Scientist: The target is a catechol 2,3-dioxygenase-like lactoylglutathione lyase family enzyme from bacteria, and the sequence shown may be one domain of it. The binder is a nanobody.
Target sequence: MSRVQAVDHLVVSVSDFAVSRKFYSGLFDFLGFEIMDEMPEAMGWSNGNTRFWIYQADQEGKKHPYRKGDIGFHHYAWSLNSRKDVDELQAWLERSGAEIADPAGEYYDDYYAVFFLDPDGMKLEGMHYGK
Starting nanobody, the first baseline: QVQLVESGGGLVQAGGSLRLSCAASGITHPVIFDGWYRQAPGKERELVAGILRVYDRTYYADSVKGRFTISRDNAKNTVYLQMNSLKPEDTAVYYCAAHVFSRYGTKYWGQGTQVTVSS

Here is the predicted structure of the unmutated complex.
């Protein structure tokens, strides 16, 4: 029996808060999250089970922008309720102008997913197990 | 059991100064943002100044930049707003708030203190 119930929250630093706030506000509105709190240069969302926060990187952190392949963050995935939700996420990503890394489709046995990037190039994924 | 108590409000002539204090007690979650908000009659409550604690970074509304200074005394759990060069348009009820990191995004508010700036 696992001692861990779930990932309770994720907190990421972003290079440009205004740009990332727009991206994540749209994404989390689509995903059915609600705003928990909002302040200058920080914002958080929740769906009642997990939470996600963004913080503006400090001046030192801004000197080291995220690059694909950096040690640390590789990607994060949300498990969605259905294949239809994955397809609708792709449609939202297209309307919003977000960069789709790998389009919605079945990648492995009963593993249906779409992969996309946030404004800093940090990789995100919506996926569903099953048909 | 959480209390935020504002003090230091009052009547002042234009060009004058006031210092508001917000004493906090009973908060058991980490505070992530200290805010001073104000609400003038018929208007929505607006953020005037704040401290984002993770970087100890201060923020000011454009209308108060250069005139207002927010600061904090950790030993007293007190946040201050020094208001200089006051204008009639600064007239409002001023509220302090503590935004805490919790499962539910909890914010605590004071009861407010009136600031009235006469011309």
């Amino acid at each position: 029996m696992s001692r861990v119930q779930a990932v309770d929250h994720l907190v990421v630093s972003v290079s440009d808060f205004a740009v990332s706030r727009k991206f994540y506000s749209g994404l989390f509105d689509f995903l059915g999250f609600e705003i928990m709190d909002e302040m200058p240069e920080a914002m958080g969302w929740s769906n009642g089970n997990t939470r996600f926060w963004i913080y503006q990187a400090d001046q030192e952190g801004k000197k080291h922008p995220y690059r694909k392949g950096d040690i640390g963050f590789h990607h994060y995935a949300w498990s969605l309720n259905s294949r239809k939700d994955v397809d609708e996420l792709q449609a939202w990503l297209e309307r919003s102008g977000a960069e789709i890394a790998d389009p919605a489709g079945e990648y492995y046995d009963d593993y249906y997913a779409v992969f996309f990037l946030d404004p800093d190039g940090m990789k995100l994924e919506g996926m569903h197990y099953g048909k | 059991q959480v209390q935020l108590v504002e003090s230091g409000g009052g009547l002042v002539q234009a060009g004058g100064s006031l210092r508001l204090s917000c004493a906090a007690s009973g908060i058991t979650h980490p505070v992530i943002f200290d805010g001073w908000y104000r609400q003038a009659p018929g208007k929505e409550r607006e953020l005037v100044a704040g401290i984002l604690r993770v970087y100890d970074r201060t923020y000011y509304a454009d209308s108060v930049k250069g005139r207002f200074t927010i600061s904090r005394d950790n030993a007293k759990n007190t946040v201050y707003l020094q208001m200089n060069s006051l204008k009639p348009e600064d007239t409002a009820v001023y509220y302090c708030a503590a935004h805490v990191f919790s499962r539910y995004g909890t914010k605590y508010w004071g009861q407010g203190t009136q600031v009235t700036v006469s011309s």
Where does the nanobody sit?

Colleague: On a patch built from strands and loops. Its middle is greasy, with Met39, Pro40, Trp53 and Tyr55 of the target, while Asp37, Glu38 and Glu41 bring negative charge and Arg51 brings positive charge. The binder reaches it with all three CDRs. Residues are counted sequentially along each chain, not by an antibody scheme. Both the structures and the binding outcomes discussed here come from a structure prediction model, not from measurements.

Scientist: Take a variant with four substitutions: glutamate in place of Phe33 (CDR1), leucine in place of Tyr55 (CDR2), and in CDR3 glutamine in place of Tyr104 and asparagine in place of Gly105. In the baseline, Phe33 lies against the target's Met39 and Pro40. The binder's Tyr55 hydrogen-bonds to the backbone of Gln56 and rests on Asp58. Tyr104 and Gly105 only graze Met36. What happens?

Colleague: The variant ranks far lower, and the baseline stands. The model doesn't settle on a reliable placement, so there are no new contacts to read. One likely factor is the charge that glutamate brings to a greasy spot, but the four changes can't be separated.

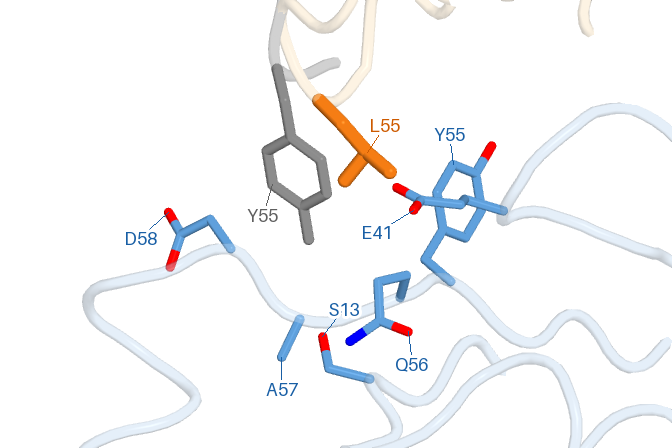
Leucine in place of the binder's Tyr55, laid onto the earlier design's pose, with the old side chain gray, the new one orange and target residues including Tyr55, Gln56 and Asp58 blue. Here and below, any dashes link polar atoms that lie close in one sampled model; the description keeps to bonds found in a majority of the models.

Scientist: Next, isoleucine in place of Leu52 in CDR2, with asparagine in place of His99 in CDR3. Leu52 sits on the target's Met39 and Tyr55; His99 packs against Asp37 and hydrogen-bonds with it.

Colleague: Predicted binding is greatly reduced, so neither substitution is kept. Again the modelled complex is too uncertain to show what replaces the old contacts. Histidine can carry a positive charge beside Asp37 and asparagine cannot, which may contribute, though the pair doesn't show which change matters more.

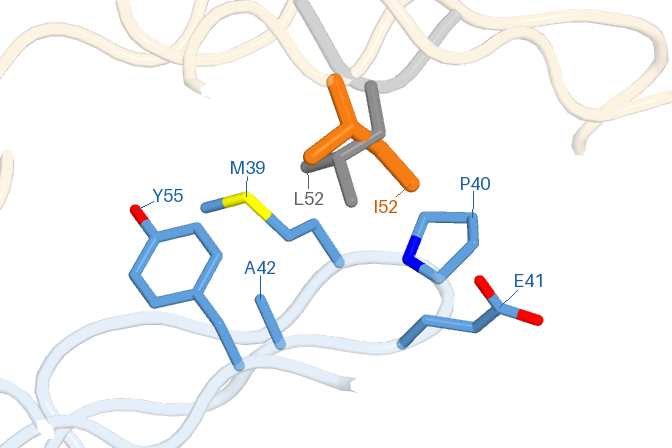
Isoleucine in place of Leu52, near the target's Met39, Pro40, Glu41, Ala42 and Tyr55.

Scientist: And methionine in place of Ile32, serine in place of Leu52, leucine in place of Arg57 and tyrosine in place of Phe101? Ile32 touches Met39 and Trp53, and Leu52 touches Met39 and the target's Tyr55. Arg57 forms a salt bridge with Glu41. Phe101, in CDR3, covers His9, Arg51 and Trp53.

Colleague: This variant underperforms the baseline in silico by a wide margin and is dropped. The model gives no dependable view of the new side chains. Leucine has no charge to offer Glu41, so losing that salt bridge plausibly hurts, but it is one change among four.

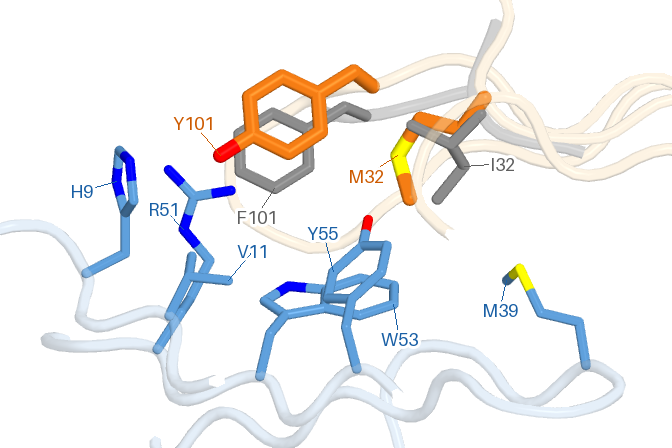
Tyrosine in place of Phe101 and methionine in place of Ile32, laid onto the earlier design's pose, near the target's His9, Met39, Arg51 and Trp53.

Scientist: Leu52 alone, then: valine in its place. The leucine still rests on Met39 and Tyr55 of the target.

Colleague: The variant ranks lower, and leucine stays. Valine keeps Met39 and gains Pro40 but gives up the target's Tyr55. Elsewhere, the binder's Tyr55 picks up a hydrogen bond to Ser13, Phe101 loses Trp53, and Ser102 loses its backbone hydrogen bond to Arg51. The binder's Arg103 also comes close to Arg51, a like charge. Valine is smaller than leucine, so it probably fills this greasy spot less well.

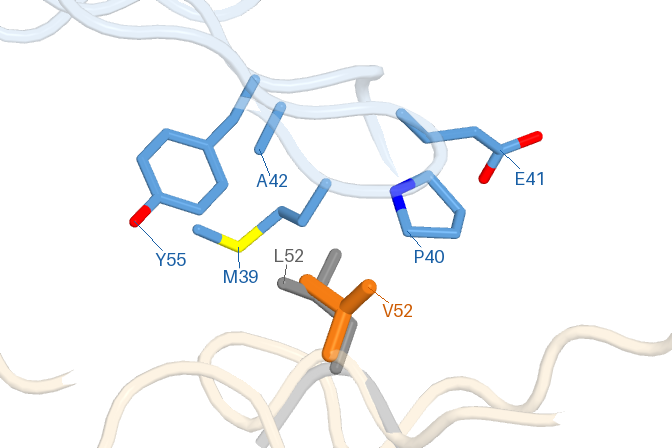
Valine in place of Leu52, near the target's Met39, Pro40, Glu41, Ala42 and Tyr55.

Scientist: What about aspartate in place of His29, in CDR1? That histidine has no steady contact with the target.

Colleague: It is predicted to boost binding, and Asp29 joins the baseline. The aspartate has no steady target contact either, so the contacts don't explain the gain.

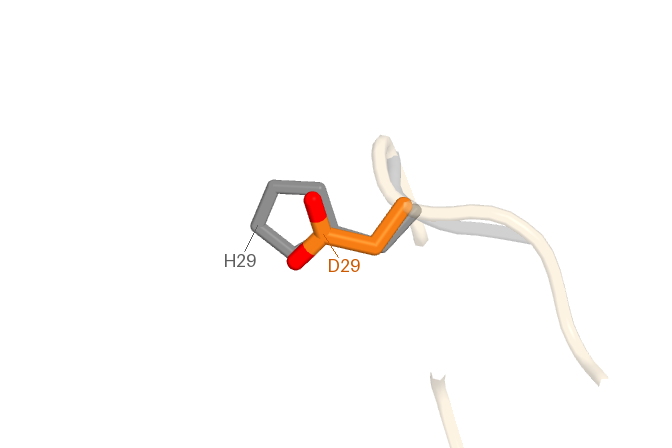
Aspartate in place of His29, with no target residue close enough to be drawn.

Scientist: With Asp29 in place, consider tyrosine for Val54, tryptophan for Tyr59, tryptophan for Arg103 and arginine for Lys107. Val54 touches the target's Tyr55, and Tyr59 lies on Pro40. Arg103 makes only marginal contact with Met36, Gly48 and Arg51. Lys107 packs on Asp37 and forms a salt bridge with it.

Colleague: This variant outperforms the baseline in silico, and all four substitutions carry forward. Tyr54 and Trp59 keep the contacts of the residues they replace. Trp103 now spreads over Asp8, Gly48, Asn49, Thr50 and Arg51. Arg107 keeps the salt bridge and adds a hydrogen bond to the backbone of Glu38. The largest change in contact is at 103, where a broad aromatic ring likely suits the surface better than a positive charge near Arg51. Still, the gain belongs to the set.

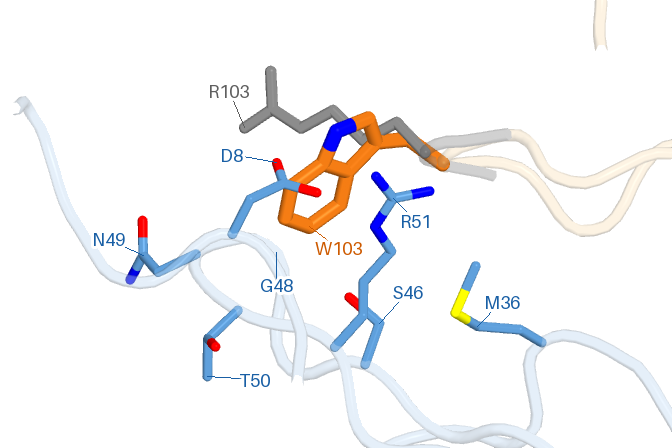
Tryptophan in place of Arg103, near the target's Asp8, Gly48, Asn49, Thr50 and Arg51.

Scientist: Now lysine in place of Ser102 and arginine in place of Gly105. Ser102 makes slight contact with Met36 and Arg51, and Gly105 with Met36 and Asp37.

Colleague: Predicted binding is essentially unchanged, so the baseline stays as it is. Lys102 touches the same two residues just as lightly, and Arg105 has no lasting contact. Neighbouring Thr106 gains a hydrogen bond with Asp37 and packs against it. The added charges find no salt-bridge partner, which may be why they bring no net benefit.

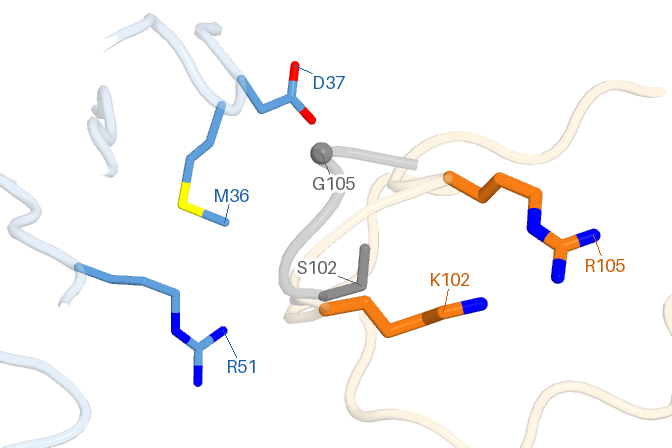
Lysine in place of Ser102 and arginine in place of Gly105, near the target's Met36, Asp37 and Arg51.

Scientist: Does histidine work in place of Phe101? The phenylalanine covers His9, Arg51 and Trp53.

Colleague: The variant ranks lower, and Phe101 remains. Histidine touches the same three residues and even adds a hydrogen bond with Trp53. It is also smaller and more polar than phenylalanine, so it probably gains less from being buried against them.

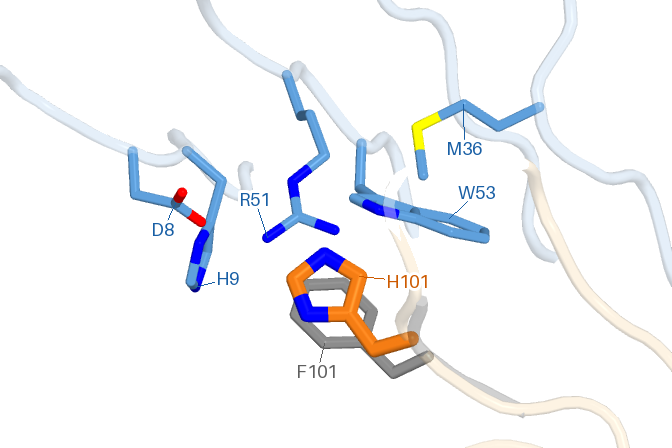
Histidine in place of Phe101, near the target's His9, Arg51 and Trp53.

Scientist: Back to CDR2: asparagine in place of Leu52 and tryptophan in place of the binder's Tyr55. Leu52 now touches Met39, Glu41, Ala42 and Tyr55 of the target. The binder's Tyr55 hydrogen-bonds with Ser13 and packs on the target's Tyr55 and Asp58.

Colleague: Binding is predicted to diminish sharply, and both original residues stay. The new contacts can't be read with any confidence. Asparagine is polar where leucine meets a largely greasy surface, a plausible part of the loss, but the tryptophan is not tested separately.

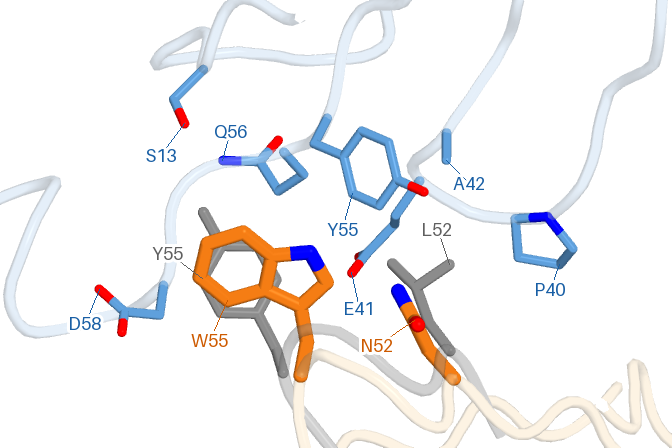
Tryptophan in place of the binder's Tyr55 and asparagine in place of Leu52, laid onto the earlier design's pose, near the target's Ser13, Glu41, Ala42, Tyr55 and Asp58.

Scientist: Suppose glutamate replaces Tyr54, and arginine replaces Gly105 again, this time without the change at 102. Tyr54 lies against the target's Tyr55; Gly105 has only slight contact with Met36 and Asp37.

Colleague: Predicted binding is improved, and both substitutions enter the baseline. Glu54 still packs on the target's Tyr55, while Arg105 again has no steady contact. Thr106 now hydrogen-bonds to the backbone of Met36 and packs on Asp37. In exchange, the binder's Tyr55 loses its contacts with Ser13 and the target's Tyr55. That mix of gains and losses gives no clear reason, and the two changes can't be credited separately.

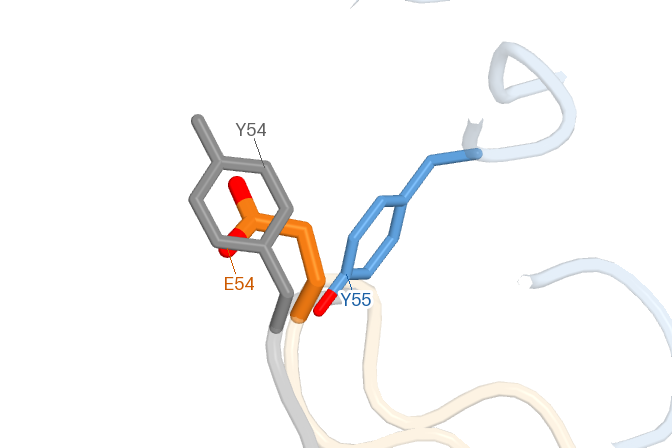
Glutamate in place of Tyr54, near the target's Tyr55.

Scientist: How about tyrosine in place of Trp59, threonine in place of Ser102, arginine in place of Trp103 and lysine in place of Arg107? Trp59 rests on Pro40, and Ser102 makes slight contact with Met36 and Arg51. Trp103 covers Asp8, Gly48, Asn49, Thr50 and Arg51 and hydrogen-bonds with Asp8. Arg107 has its salt bridge with Asp37 and its hydrogen bond to the backbone of Glu38.

Colleague: The variant ranks lower, so the baseline keeps its residues. There are gains: Tyr59 packs on Pro40 and Glu41 and hydrogen-bonds with Glu41, and Thr102 makes a backbone hydrogen bond to Arg51. But Arg103 has only marginal contact, Lys107 keeps just the salt bridge, and Thr106 loses its hydrogen bond to Met36. The lost aromatic cover at 103 probably weighs heavily, though four changes are mixed here.

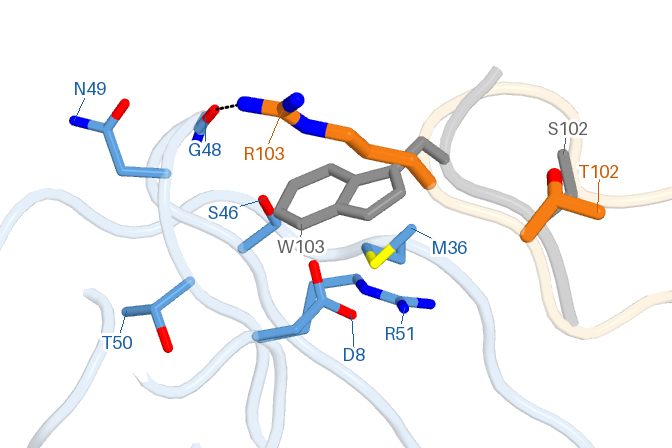
Arginine in place of Trp103 and threonine in place of Ser102, near the target's Asp8, Gly48, Asn49, Thr50 and Arg51.

Scientist: Another set of four: aspartate in place of Phe33, methionine in place of Leu52, phenylalanine in place of Ser102 and arginine in place of Trp103. Phe33 sits on Met39 and Pro40, and Leu52 on Met39, Glu41, Ala42 and the target's Tyr55. Ser102 and Trp103 are as you just described them.

Colleague: Predicted binding falls a long way, and none of the four is adopted. The prediction leaves the new interface unresolved. A negative charge at 33 facing Met39 and Pro40 is a likely burden, but its share can't be isolated.

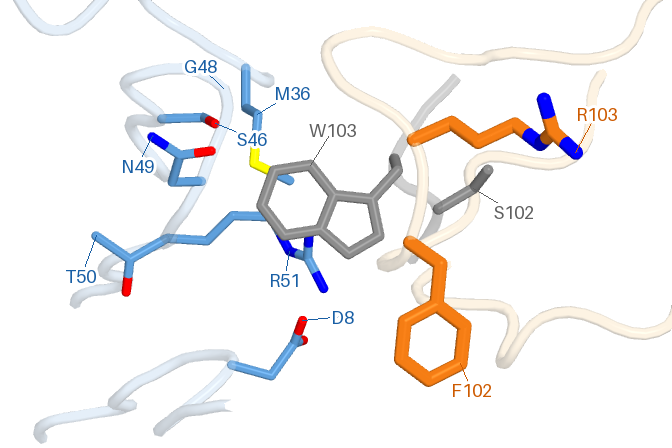
Arginine in place of Trp103 and phenylalanine in place of Ser102, near the target's Asp8, Gly48, Asn49, Thr50 and Arg51.

Scientist: And isoleucine in place of Leu52, glutamine in place of Arg57, leucine in place of Thr106 and methionine in place of Arg107? Arg57 bridges to Glu41, hydrogen-bonds to the backbone of Gln56 and packs on Gln56. Thr106 hydrogen-bonds to the backbone of Met36 and packs on Asp37. Leu52 and Arg107 keep the contacts already given.

Colleague: This one ranks far below the baseline, which is retained. Ile52 makes only light contact with Pro40, Glu41 and the target's Tyr55. Gln57 keeps a hydrogen bond with Glu41 but no salt bridge, Leu106 shifts onto Met36, and Met107 has no steady contact. Two positive charges facing target acids disappear, a probable reason for much of the drop.

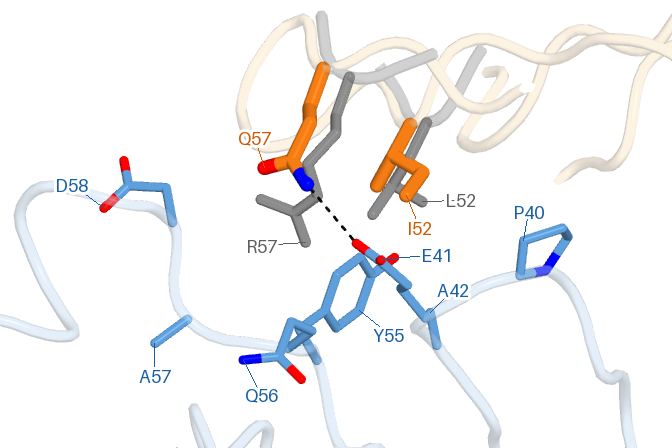
Isoleucine in place of Leu52 and glutamine in place of Arg57, near the target's Pro40, Glu41, Ala42, Tyr55 and Gln56.

Scientist: Consider threonine in place of Ile32, tyrosine in place of Phe33, aspartate in place of Leu52 and tyrosine in place of Phe101. Ile32 touches Met39 and Trp53; the other three hold the contacts already described.

Colleague: In silico, it underperforms the baseline badly, and the original four stay. Thr32 loses steady contact and Asp52 only skims the target's Tyr55. Tyr33 still sits on Met39 and Pro40. Tyr101 hydrogen-bonds with His9 and packs on His9 and Trp53, but no longer on Arg51. The binder's Tyr55 regains the target's Tyr55, while Arg107 stops packing on Asp37. Polar side chains at 32 and 52 probably give up greasy contact, though the set doesn't rank the causes.

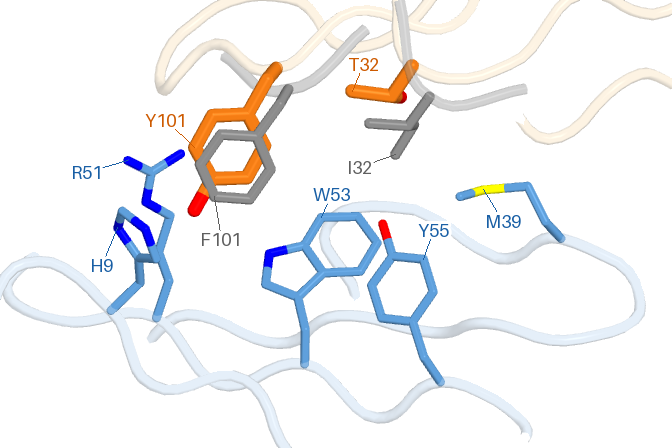
Tyrosine in place of Phe101 and threonine in place of Ile32, near the target's His9, Met39, Arg51 and Trp53.

Scientist: Would tyrosine do in place of Trp103, as the only change?

Colleague: No, predicted binding is reduced, and the tryptophan stays. Tyr103 packs on Arg51 alone, losing Asp8, Gly48, Asn49 and Thr50. Tyrosine is aromatic too, but smaller, so size probably matters here as well as the ring.

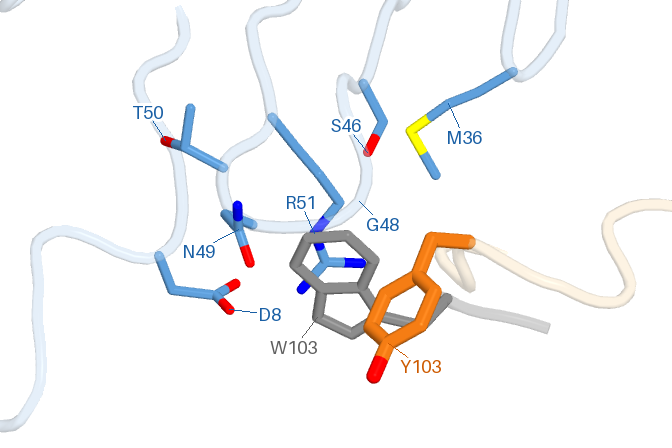
Tyrosine in place of Trp103, near the target's Asp8, Gly48, Asn49, Thr50 and Arg51.

Scientist: Then leucine in place of Ser102, also alone. The serine has only that slight contact with Met36 and Arg51.

Colleague: It ranks lower, and the serine is kept. Leu102 touches the same residues no more firmly. Arg57 gains packing on Glu41, but Thr106 loses its hydrogen bond to the backbone of Met36, and Arg107 no longer packs on Asp37. The bulkier, greasy side chain seems to find no good partner here.

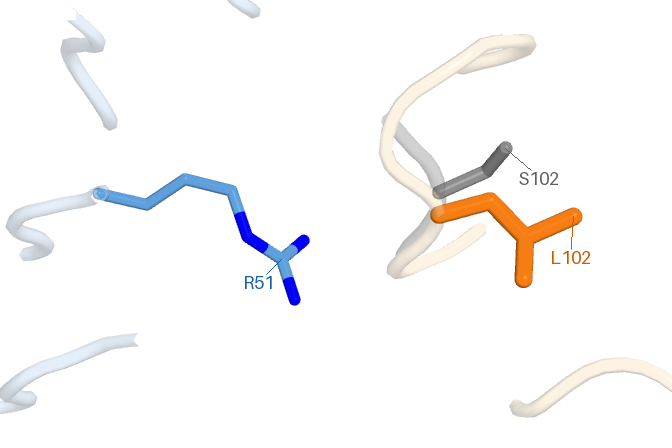
Leucine in place of Ser102, near the target's Arg51.

Scientist: What if phenylalanine replaces Leu52, alanine replaces Glu54, leucine replaces the binder's Tyr55 and glutamine replaces Arg57? Glu54 packs on the target's Tyr55, and the binder's Tyr55 packs on Asp58. Leu52 and Arg57 are unchanged from before.

Colleague: Binding is predicted to diminish greatly, and the baseline holds. Phe52 keeps Met39, Ala42 and the target's Tyr55 but loses Glu41. Positions 54, 55 and 57 all end without steady contacts. Ser102 gains a backbone hydrogen bond to Arg51, while Arg107 loses its packing on Asp37. Losing the positive charge at 57 is a likely contributor among several.

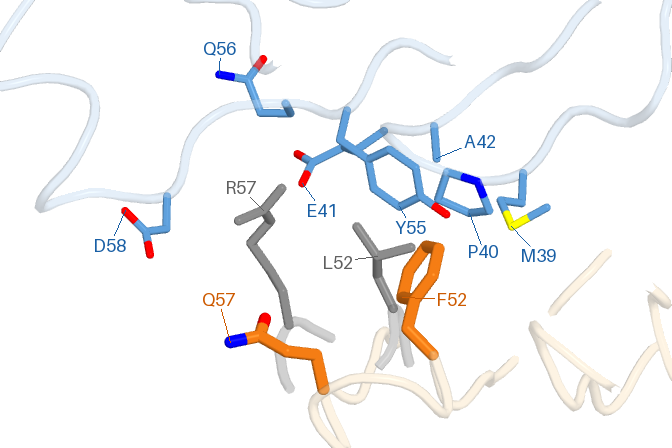
Phenylalanine in place of Leu52 and glutamine in place of Arg57, near the target's Met39, Glu41, Ala42, Tyr55 and Gln56.

Scientist: So which design comes out on top overall?

Colleague: The baseline as it now stands, with Asp29, Glu54, Trp59, Trp103, Arg105 and Arg107. It is predicted to rank far above the starting nanobody, with a confidently modelled interface.
Final nanobody: QVQLVESGGGLVQAGGSLRLSCAASGITDPVIFDGWYRQAPGKERELVAGILREYDRTWYADSVKGRFTISRDNAKNTVYLQMNSLKPEDTAVYYCAAHVFSWYRTRYWGQGTQVTVSS

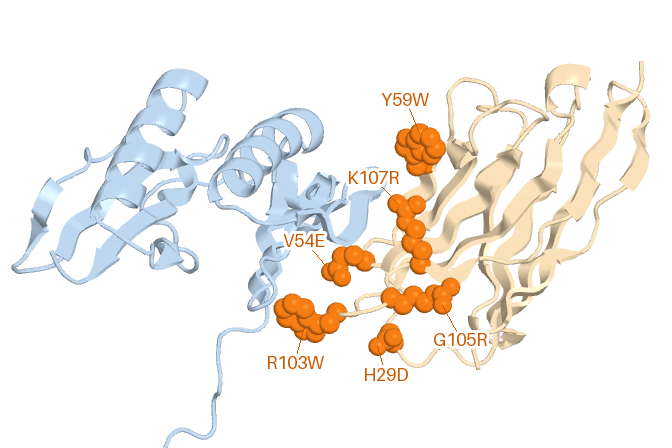
The whole final complex, with the target pale blue, the binder pale orange and the side chains that differ from the start shown as orange spheres.

Scientist: What does this target want from a binder?

Colleague: The predictions favor a greasy core framed by well-placed charge. For the core, keep Ile32, Phe33, Leu52 and Phe101 against Met39, Pro40, Trp53 and the target's Tyr55. The evidence is clearest at 52, where valine alone ranks lower, and at 101, where histidine alone does. Other replacements at these four positions appear only in losing combinations, so their separate costs are unknown.

At 103, favor tryptophan, since tyrosine alone ranks lower and arginine appears only in losing sets once tryptophan is there. Around the edge, favor positive charge: Arg57 toward Glu41, and Arg107 toward Asp37 and the backbone of Glu38. His99 also meets Asp37, and the one variant that changes it ranks far lower, with Leu52 altered too.

Avoid leucine at 102, where serine does better. Keep the binder's Tyr55, with some doubt, because its replacements are always tested in company. Asp29 helps by itself and Glu54 and Arg105 help as a pair, but the contacts don't explain why, so they are weaker guides for a new design. Whether any of these nanobodies really binds remains unknown.